Fitting a nanobody to an oily surface with an acidic edge

A protein surface that mixes oily and charged side chains poses two chemical problems. Hydrophobic groups need partners of the right shape to shield them from water, while charged groups need compensation for any water they lose. The target here, a DUF4143 domain-containing protein from Actinomycetes, offers such a mixture: strands rich in isoleucine and valine, a helical patch of leucine and tryptophan, and an acidic edge.

The target sequence is: MEVDAVIETPDGRLIGIEVKAGATVRTDDLAGLRNLARHAGDRFVAGYVVYTGGQTLPFGDRLRAIPLDALWTLAP

The starting binder is a nanobody: QVQLQESGGGLVQAGGSLRLSCAASGQGFVVFMMGWFRQAPGKEREFVALISLQRGNTYYADSVQGRFTISRDNAETTVYLQMNSLKPEDTAVYYCAAVAIDLGDSPRIVAYWGQGTQVTVSS

Folding the sequences together gives this model.
């Protein structure tokens, strides 16, 4: 049960980050983030799967998939 | 805010190697991911390589798997792209990218880009 990053805010809340090199996010891809949320309880604020698809996709429980392309489509 | 400085591009013959560098600096953010994208003339920008800074997990586009290696400095401010067995098809402007989380009242993900460095592979 592992995620690519766990970031703690100054007030002690947790944010989970998973990275997927693929354009499709499946339920299995969220398992690490869901496990973090279950373990951390109310400390868990948000979880993100950063992927290569084109849409921000909600998965409930403060989880969402975020496009890598959307973050990096801006030209220098 | 995060600033990115990249270097290492140039002209090289097919079969050769180049090493790109990208140094990140800034405060008020936690940079958690860095990587490289590239754009050849007349093509869409494509993902090349990515590294998560906390765990060091690496991710590669299929077109570069086995030839390119992304790595990080243990000081966590610099990443490198070692490009071996270069092909004319690797010719492109290579952009460093960083993803950070803003630690304000509502944490949010913010992306940063380098200015790009030209890599030209001659046959």
């Amino acid at each position: 049960m592992e995620v690519d990053a766990v970031i703690e805010t100054p007030d002690g809340r947790l944010i989970g980050i998973e990275v997927k090199a693929g354009a499709t996010v499946r339920t299995d891809d969220l398992a690490g983030l869901r496990n973090l949320a279950r373990h951390a309880g109310d400390r868990f604020v948000a979880g993100y799967v950063v992927y290569t698809g084109g849409q921000t996709l909600p998965f409930g429980d403060r989880l969402r998939a975020i496009p890598l392309d959307a973050l990096w489509t801006l030209a220098p | 805010q995060v600033q990115l400085q990249e270097s290492g591009g140039g002209l090289v013959q097919a079969g050769g190697s180049l090493r790109l560098s990208c140094a990140a600096s800034g405060q008020g953010f936690v940079v958690f991911m860095m990587g490289w994208f590239r754009q050849a003339p007349g093509k869409e920008r494509e993902f090349v390589a990515l590294i998560s800074l906390q765990r060091g997990n690496t991710y590669y586009a299929d077109s570069v798997q086995g030839r390119f290696t992304i790595s990080r400095d243990n000081a966590e401010t610099t990443v490198y792209l070692q490009m071996n067995s270069l092909k004319p098809e690797d010719t492109a402007v290579y952009y460093c990218a960083a993803v950070a989380i803003d630690l304000g009242d509502s944490p949010r993900i913010v992306a940063y880009w380098g200015q790009g460095t030209q890599v030209t592979v001659s046959s």

All the structures and binding effects described here are computed, and none is measured. Numbering runs sequentially along each chain rather than following an antibody scheme, and CDR1, CDR2 and CDR3 are the nanobody's binding loops. Each candidate is compared with the parent sequence, the best design up to that point.

The first candidate is the I101->T variant. Its predicted verdict: an equivalent binder. In CDR3, I101 lies against the target's I7 and I15, and the smaller threonine reaches only I7. Elsewhere, binder S52 gains a hydrogen bond to the backbone of target D4. The position seems to tolerate some loss of hydrophobic bulk, and the parent stays as it is.

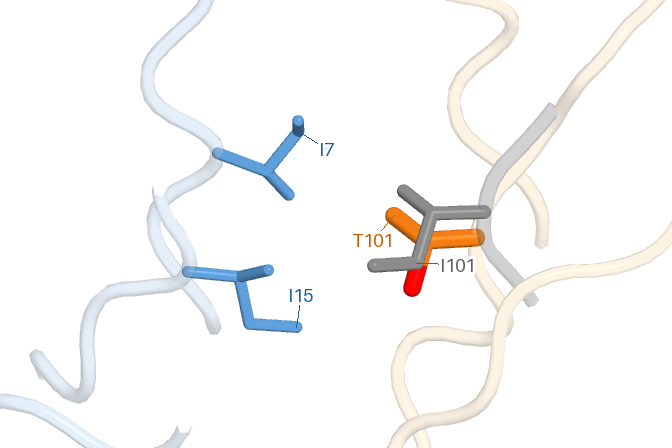
I101->T beside target I7 and I15, with the old side chain in gray, the new one in orange and target residues in blue. Throughout, dashed lines are the polar contacts of just the one model drawn; the description keeps to bonds found in a majority of the models.

The verdict on N57->R with V99->S is improved binding in the prediction. In CDR2, asparagine's hydrogen bond to target D4 gives way to arginine's salt bridges with D4 and E18, while binder Y59 loses its own bond to D4. In CDR3, serine touches target L71 and W72 just as valine does. A positive charge beside acidic residues is a plausible source of the gain, but neither substitution is tested alone. Both enter the parent sequence.

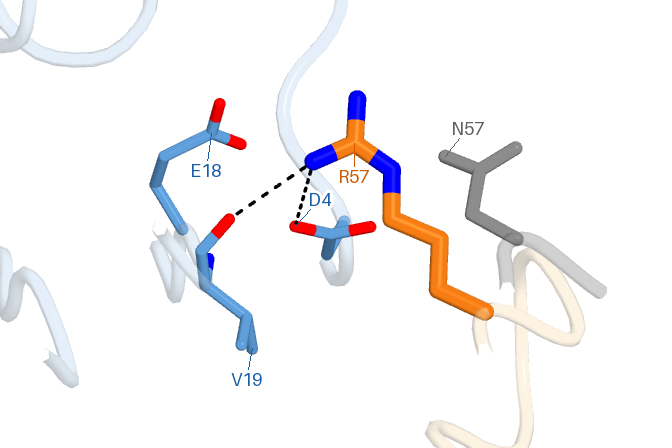
N57->R with target D4, E18 and V19.

As for Y59->M, the binder is expected to bind about as well as before. Methionine keeps this CDR2 tyrosine's contacts with target V19 and A21, suggesting that a flexible hydrophobic chain can stand in for the ring. Nearby, binder R57 trades its salt bridge with target E18 for contact with V19. The parent keeps tyrosine.

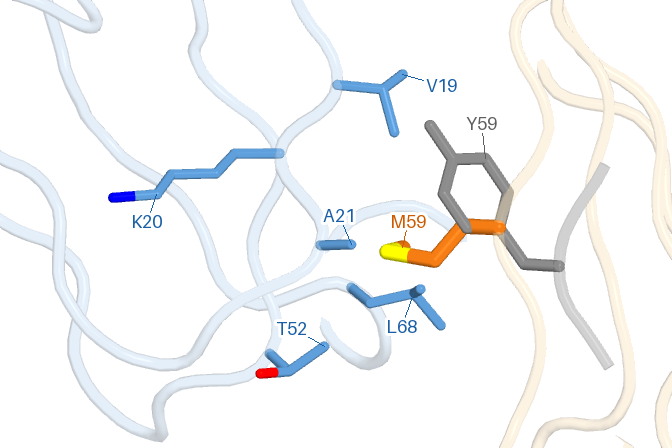
Y59->M with target V19, K20, A21, T52 and L68.

Next comes the variant with S52->V and D105->G. Its predicted verdict: an improved binder. Serine in CDR2 only grazes target D4, whereas valine rests against both D4 and V19. In CDR3, position 105 keeps its hydrogen bond to target R13, which uses the binder's backbone and needs no side chain. Binder R55 gains a bond to the backbone of target V3, while R57 loses its bridge to target E18. Better filling at 52 may help, though the glycine could contribute too. Both substitutions carry forward.

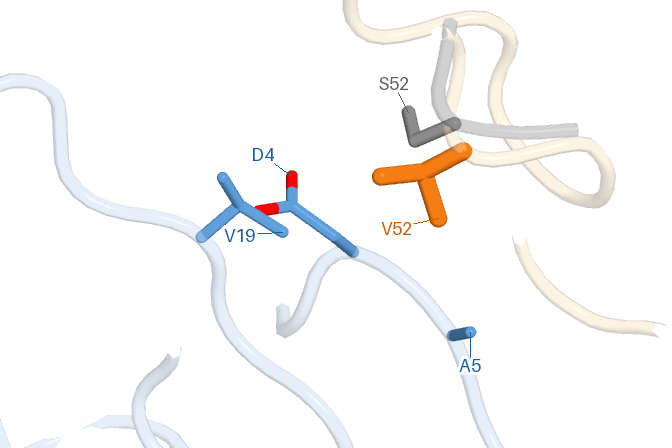
S52->V with target D4, A5 and V19.

The verdict on A97->V is essentially unchanged predicted binding. At the base of CDR3, either side chain touches the target's W72. The extra bulk finds no new partner, and binder S99 loses contact with target L71, so alanine stays.

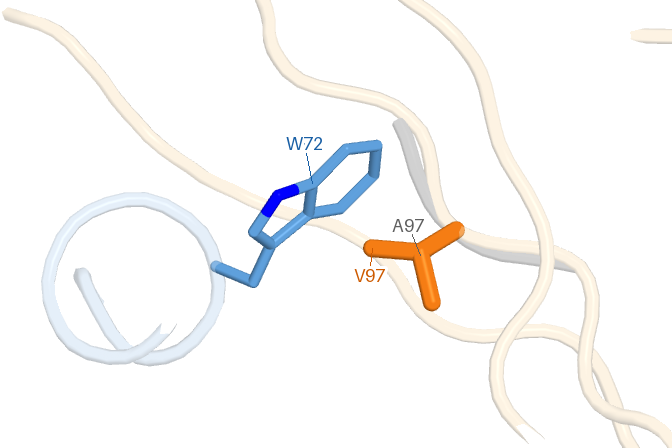
A97->V with target W72.

As for A97->S, the modelled binder again ends up about level with its parent. Serine still meets target W72, although binder M33 and S99 lose touch with target L71, and binder I109 with target L74. Position 97 appears to accept several small side chains without favoring one, and the parent is retained.

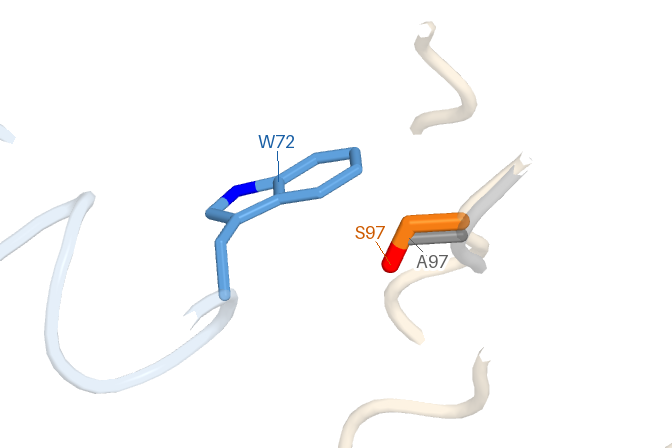
A97->S with target W72.

The F32->L candidate receives a predicted verdict of greatly impaired binding. In the parent, this CDR1 phenylalanine lies across target I7 and I17, a broad ring against two branched strand residues. With leucine, no reliable bound arrangement emerges, so there are no new contacts to compare. Hydrophobicity alone is apparently insufficient here, and phenylalanine stays.

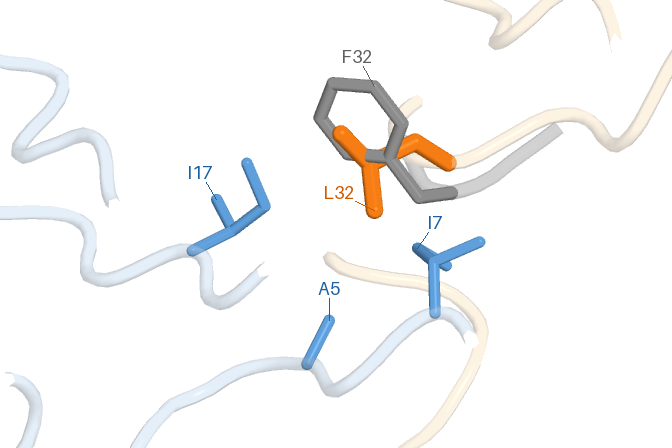
F32->L with target A5, I7 and I17.

The verdict on D102->P is stronger predicted binding. Neither residue makes a lasting contact with the target, but the surrounding CDR3 contacts shift. Binder P107 gains target V45 and A46 and leaves R13, while binder L103 loses target T9 and binder S99 loses target L71. Proline may restrain the loop, or removing a negative charge may help, but the contacts do not settle the cause. P102 joins the parent sequence.

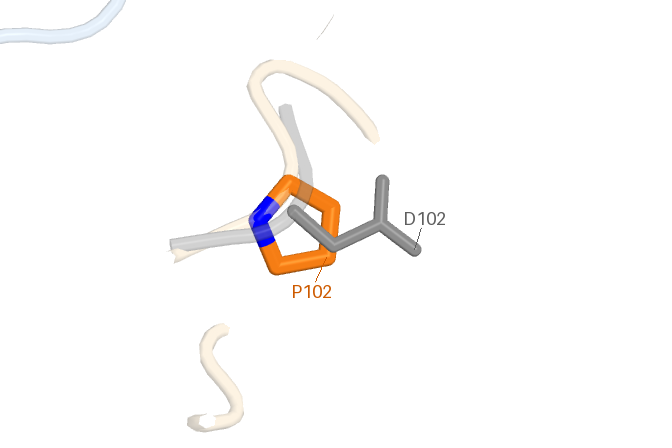
D102->P, with no target residue close enough to be drawn.

As for R55->K with Y59->R, the binder is predicted to bind worse. Lysine preserves the salt bridge to target E2 and the contact with D4. Arginine at 59 keeps only target A21, where the current parent's tyrosine also reaches T52 and L68. Binder R57 and A111 lose hydrogen bonds to the target backbone, despite new bonds from binder A98 and S99 to target W72. A charge may suit the largely nonpolar surroundings of 59 poorly, but the two effects cannot be separated. Neither substitution is kept.

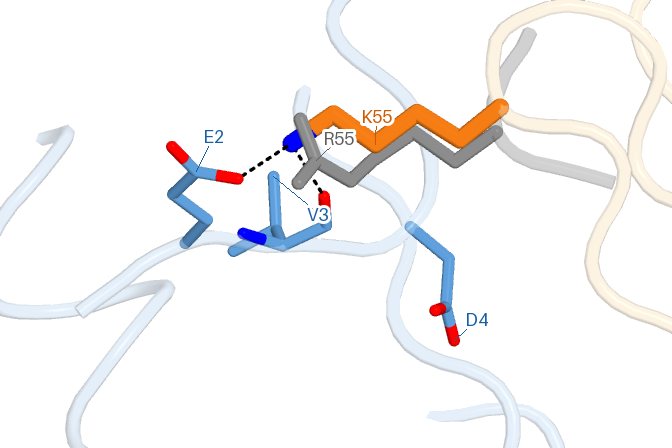
R55->K with target E2, V3 and D4.

The next candidate pairs R55->H with I101->L. Its predicted verdict: a severely impaired binder. Histidine, shorter and mostly uncharged at neutral pH, loses the salt bridge to target E2 and only brushes V3 and D4. Binder R57 picks up E2 but gives up its bond to the backbone of target V19. Leucine at 101 actually broadens contact, from target I15 alone to I7, T9 and I15. That makes the disturbed acidic edge the likelier culprit, without clearing leucine. The pair is dropped.

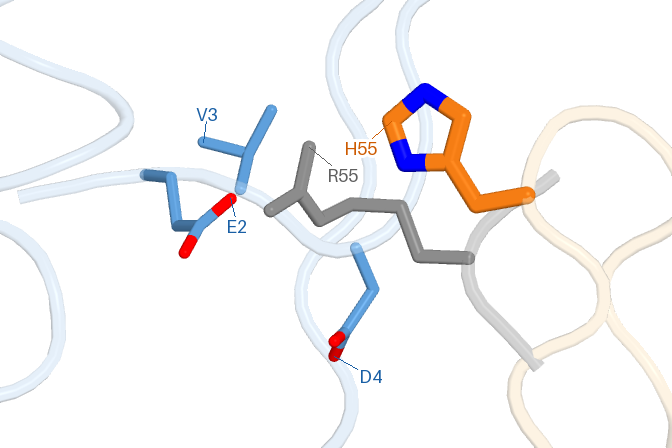
R55->H with target E2, V3 and D4.

The verdict on Y59->L is better binding in the model. Leucine keeps the contact with target A21 and gives up tyrosine's contacts with T52 and L68, while binder P107 loses target A46. The contacts therefore do not explain the gain. Since methionine is merely neutral in an earlier parent, leucine's compact, branched shape may matter more than simply removing the ring. L59 enters the parent sequence.

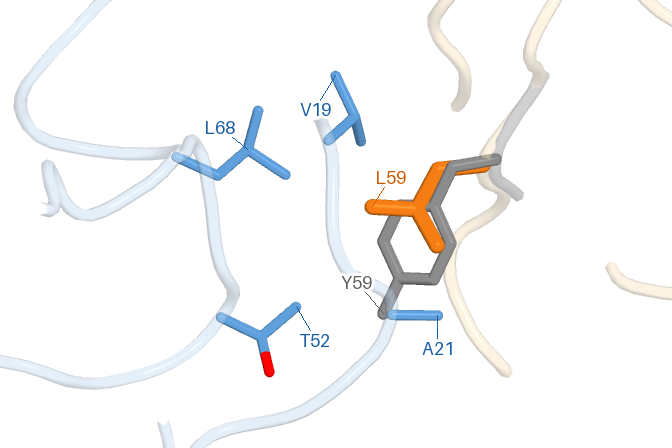
Y59->L with target V19, A21, T52 and L68.

As for I109->Y, predicted binding ends up weaker. This CDR3 isoleucine nestles among target Y48, L71 and L74. Tyrosine loses L74 but reaches I17, I66 and P76, and its backbone forms a hydrogen bond with that of target A75. A wider reach need not mean a better fit, and the large ring may push the loop out of its preferred position. Isoleucine stays.

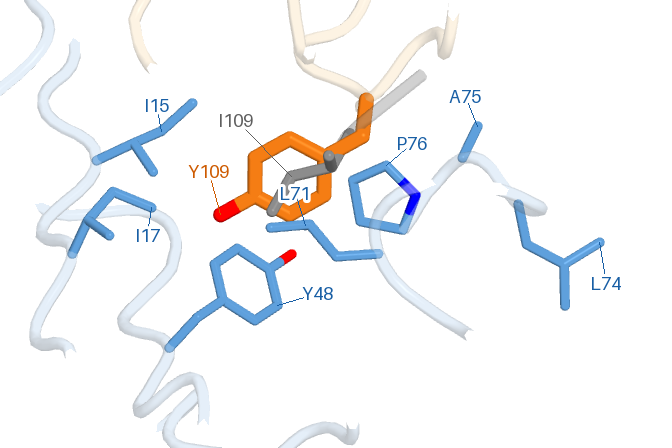
I109->Y with target I15, I17, Y48, L71, L74, A75 and P76.

For the candidate carrying M33->E and R108->S, the predicted verdict is a much poorer binder. Methionine in CDR1 rests on target W72, whereas glutamate only skims V19, V50, L68 and L71. In CDR3, position 108 swaps faint contact with target A75 and P76 for faint contact with Y48. Binder W113 also loses its hydrogen bond to the backbone of target W72. Placing a carboxylate among oily side chains is probably costly, though the lost arginine may share the blame. The parent is unchanged.

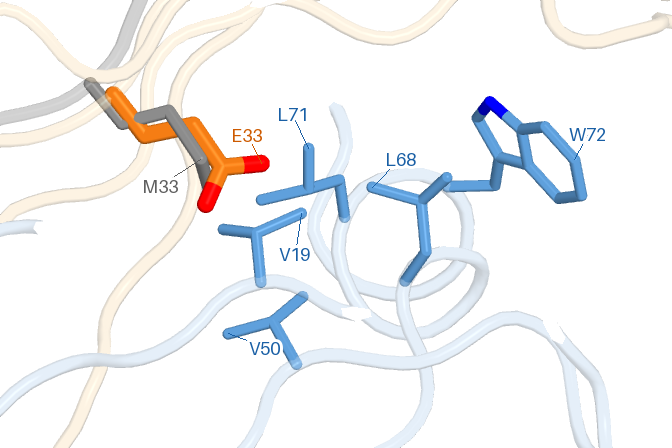
M33->E with target V19, V50, L68, L71 and W72.

The verdict on V52->I with V110->L is reduced predicted binding. Isoleucine meets the same target residues as valine, D4 and V19, but binder R57 loses contact with V19. In CDR3, leucine fails to hold valine's contacts with target A75 and P76. Each substitution adds just one carbon, so one or both sites may be sensitive to shape. Both valines remain.

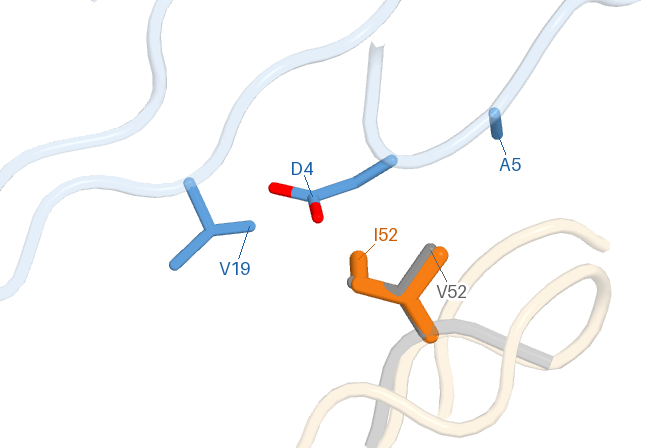
V52->I with target D4, A5 and V19.

As for Y112->L, the binder is computed to bind less well. The CDR3 tyrosine lies against target P76, a familiar pairing of an aromatic face with a proline ring. Leucine makes no stable contact, and neighboring binder W113 loses its bond to the backbone of target W72. Tyrosine may help seat this whole stretch of the loop, and it is retained.

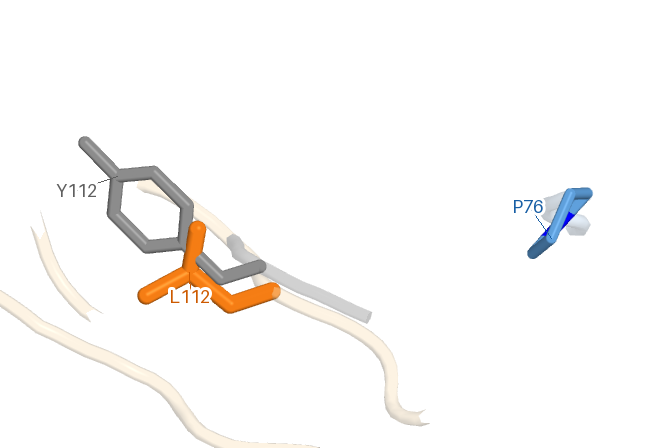
Y112->L with target P76.

Now consider the variant with G35->R and P102->A. Its predicted verdict: an equivalent binder. Glycine in CDR1 scarcely reaches target W72, while arginine lies against it and donates hydrogen bonds to the backbone of target L68 and A70. Alanine at 102, like proline, has no persistent partner. Meanwhile, binder F37, P107 and I109 lose target W72, V45 and L71, respectively. Gains and losses may cancel, and neither substitution is adopted.

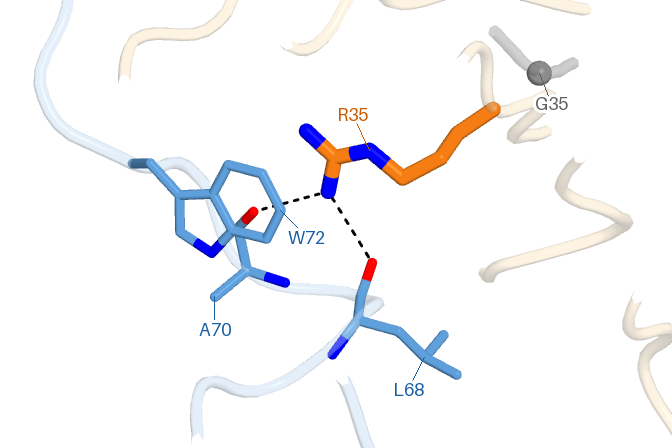
G35->R with target L68, A70 and W72.

The verdict on F32->N with Y112->F is a drop in predicted binding. Asparagine still touches target I7 and I17, but offers them a small polar amide in place of a hydrophobic ring. Phenylalanine at 112 loses target P76, so a ring alone does not secure that contact in this candidate. Either substitution could be responsible, and the contacts do not explain why this pair suffers less than the earlier leucine at 32. The parent stands.

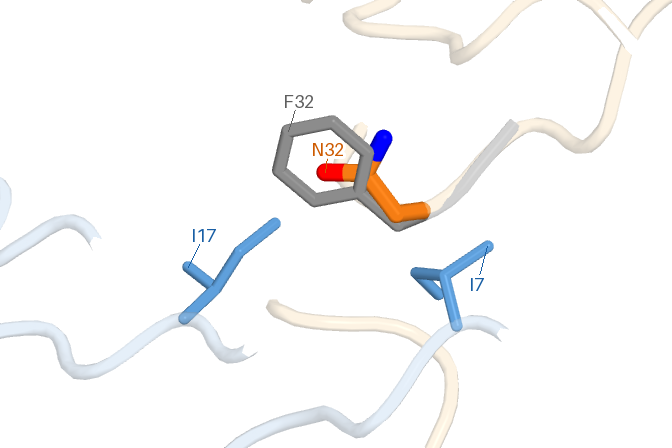
F32->N with target I7 and I17.

As for P102->N with I109->V, the binder ends up weaker in the prediction. Position 102 still has no steady partner, though binder P107 shifts from target V45 to T9. Valine at 109 keeps target L71 but loses Y48 and L74. Together with the tyrosine result, this suggests that isoleucine is about the right size, although asparagine may also alter the loop. Neither substitution carries forward.

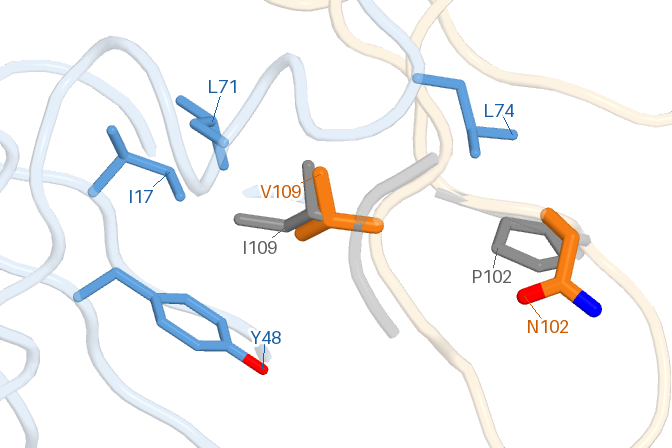
I109->V, made together with P102->N, with target I17, Y48, L71 and L74.

The G35->W candidate receives a predicted verdict of impaired binding. Where glycine just grazes target W72, tryptophan presses against L68 and L71, and binder L50 loses its contact with target L68. Since arginine is tolerated here in a paired candidate, size alone is an unlikely explanation. The rigid indole may crowd its neighbors where a flexible chain can bend away. Glycine stays.

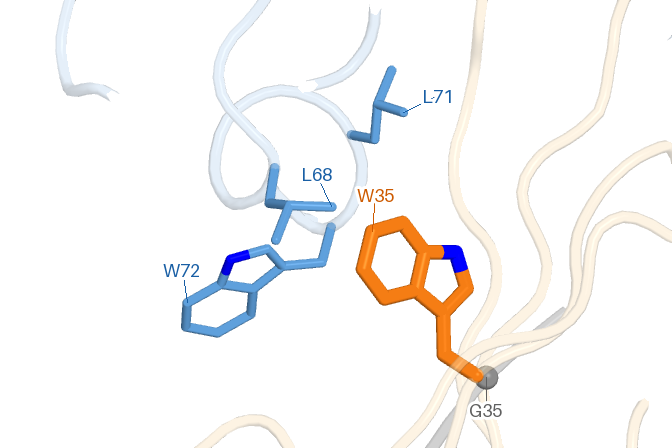
G35->W with target L68, L71 and W72.

The best design overall carries S52->V, N57->R, Y59->L, V99->S, D102->P and D105->G. It is predicted to bind far better than the starting nanobody, with moderate confidence in the modelled interface.

Its sequence is: QVQLQESGGGLVQAGGSLRLSCAASGQGFVVFMMGWFRQAPGKEREFVALIVLQRGRTLYADSVQGRFTISRDNAETTVYLQMNSLKPEDTAVYYCAASAIPLGGSPRIVAYWGQGTQVTVSS

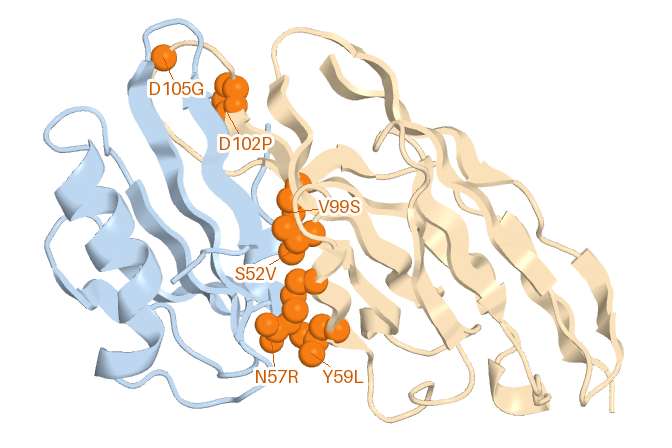
The final complex, with the target in pale blue, the binder in pale orange and side chains that differ from the start as orange spheres.

At the target's acidic edge, the predictions favor long, positively charged side chains in CDR2. Binder R55 forms a salt bridge with target E2, and binder R57 lies along target D4 and bonds to the backbone of V19. Beside them, compact hydrophobic residues fit well, with binder V52 against target D4 and V19 and binder L59 against target A21. The support for R55, R57 and V52 comes from paired substitutions, so their individual contributions are less certain.

Across the oily surface, the predictions favor matching shape. Binder F32 covers target I7 and I17, and binder I109 fits among target Y48, L71 and L74. Binder M33, F37 and W113 gather around target W72, while binder V110 and Y112 meet target P76. Proline is favored at binder position 102 without a steady contact of its own, and positions 97 and 101 allow some latitude.

The predictions argue against leucine at binder positions 32 and 112, tryptophan at 35 and tyrosine at 109. More tentatively, they discourage an acid at 33, histidine at 55, arginine at 59 and a shorter side chain at 109. On this target, they favor positive charge at the acidic edge and closely fitted hydrophobic side chains elsewhere over simply touching more of the surface.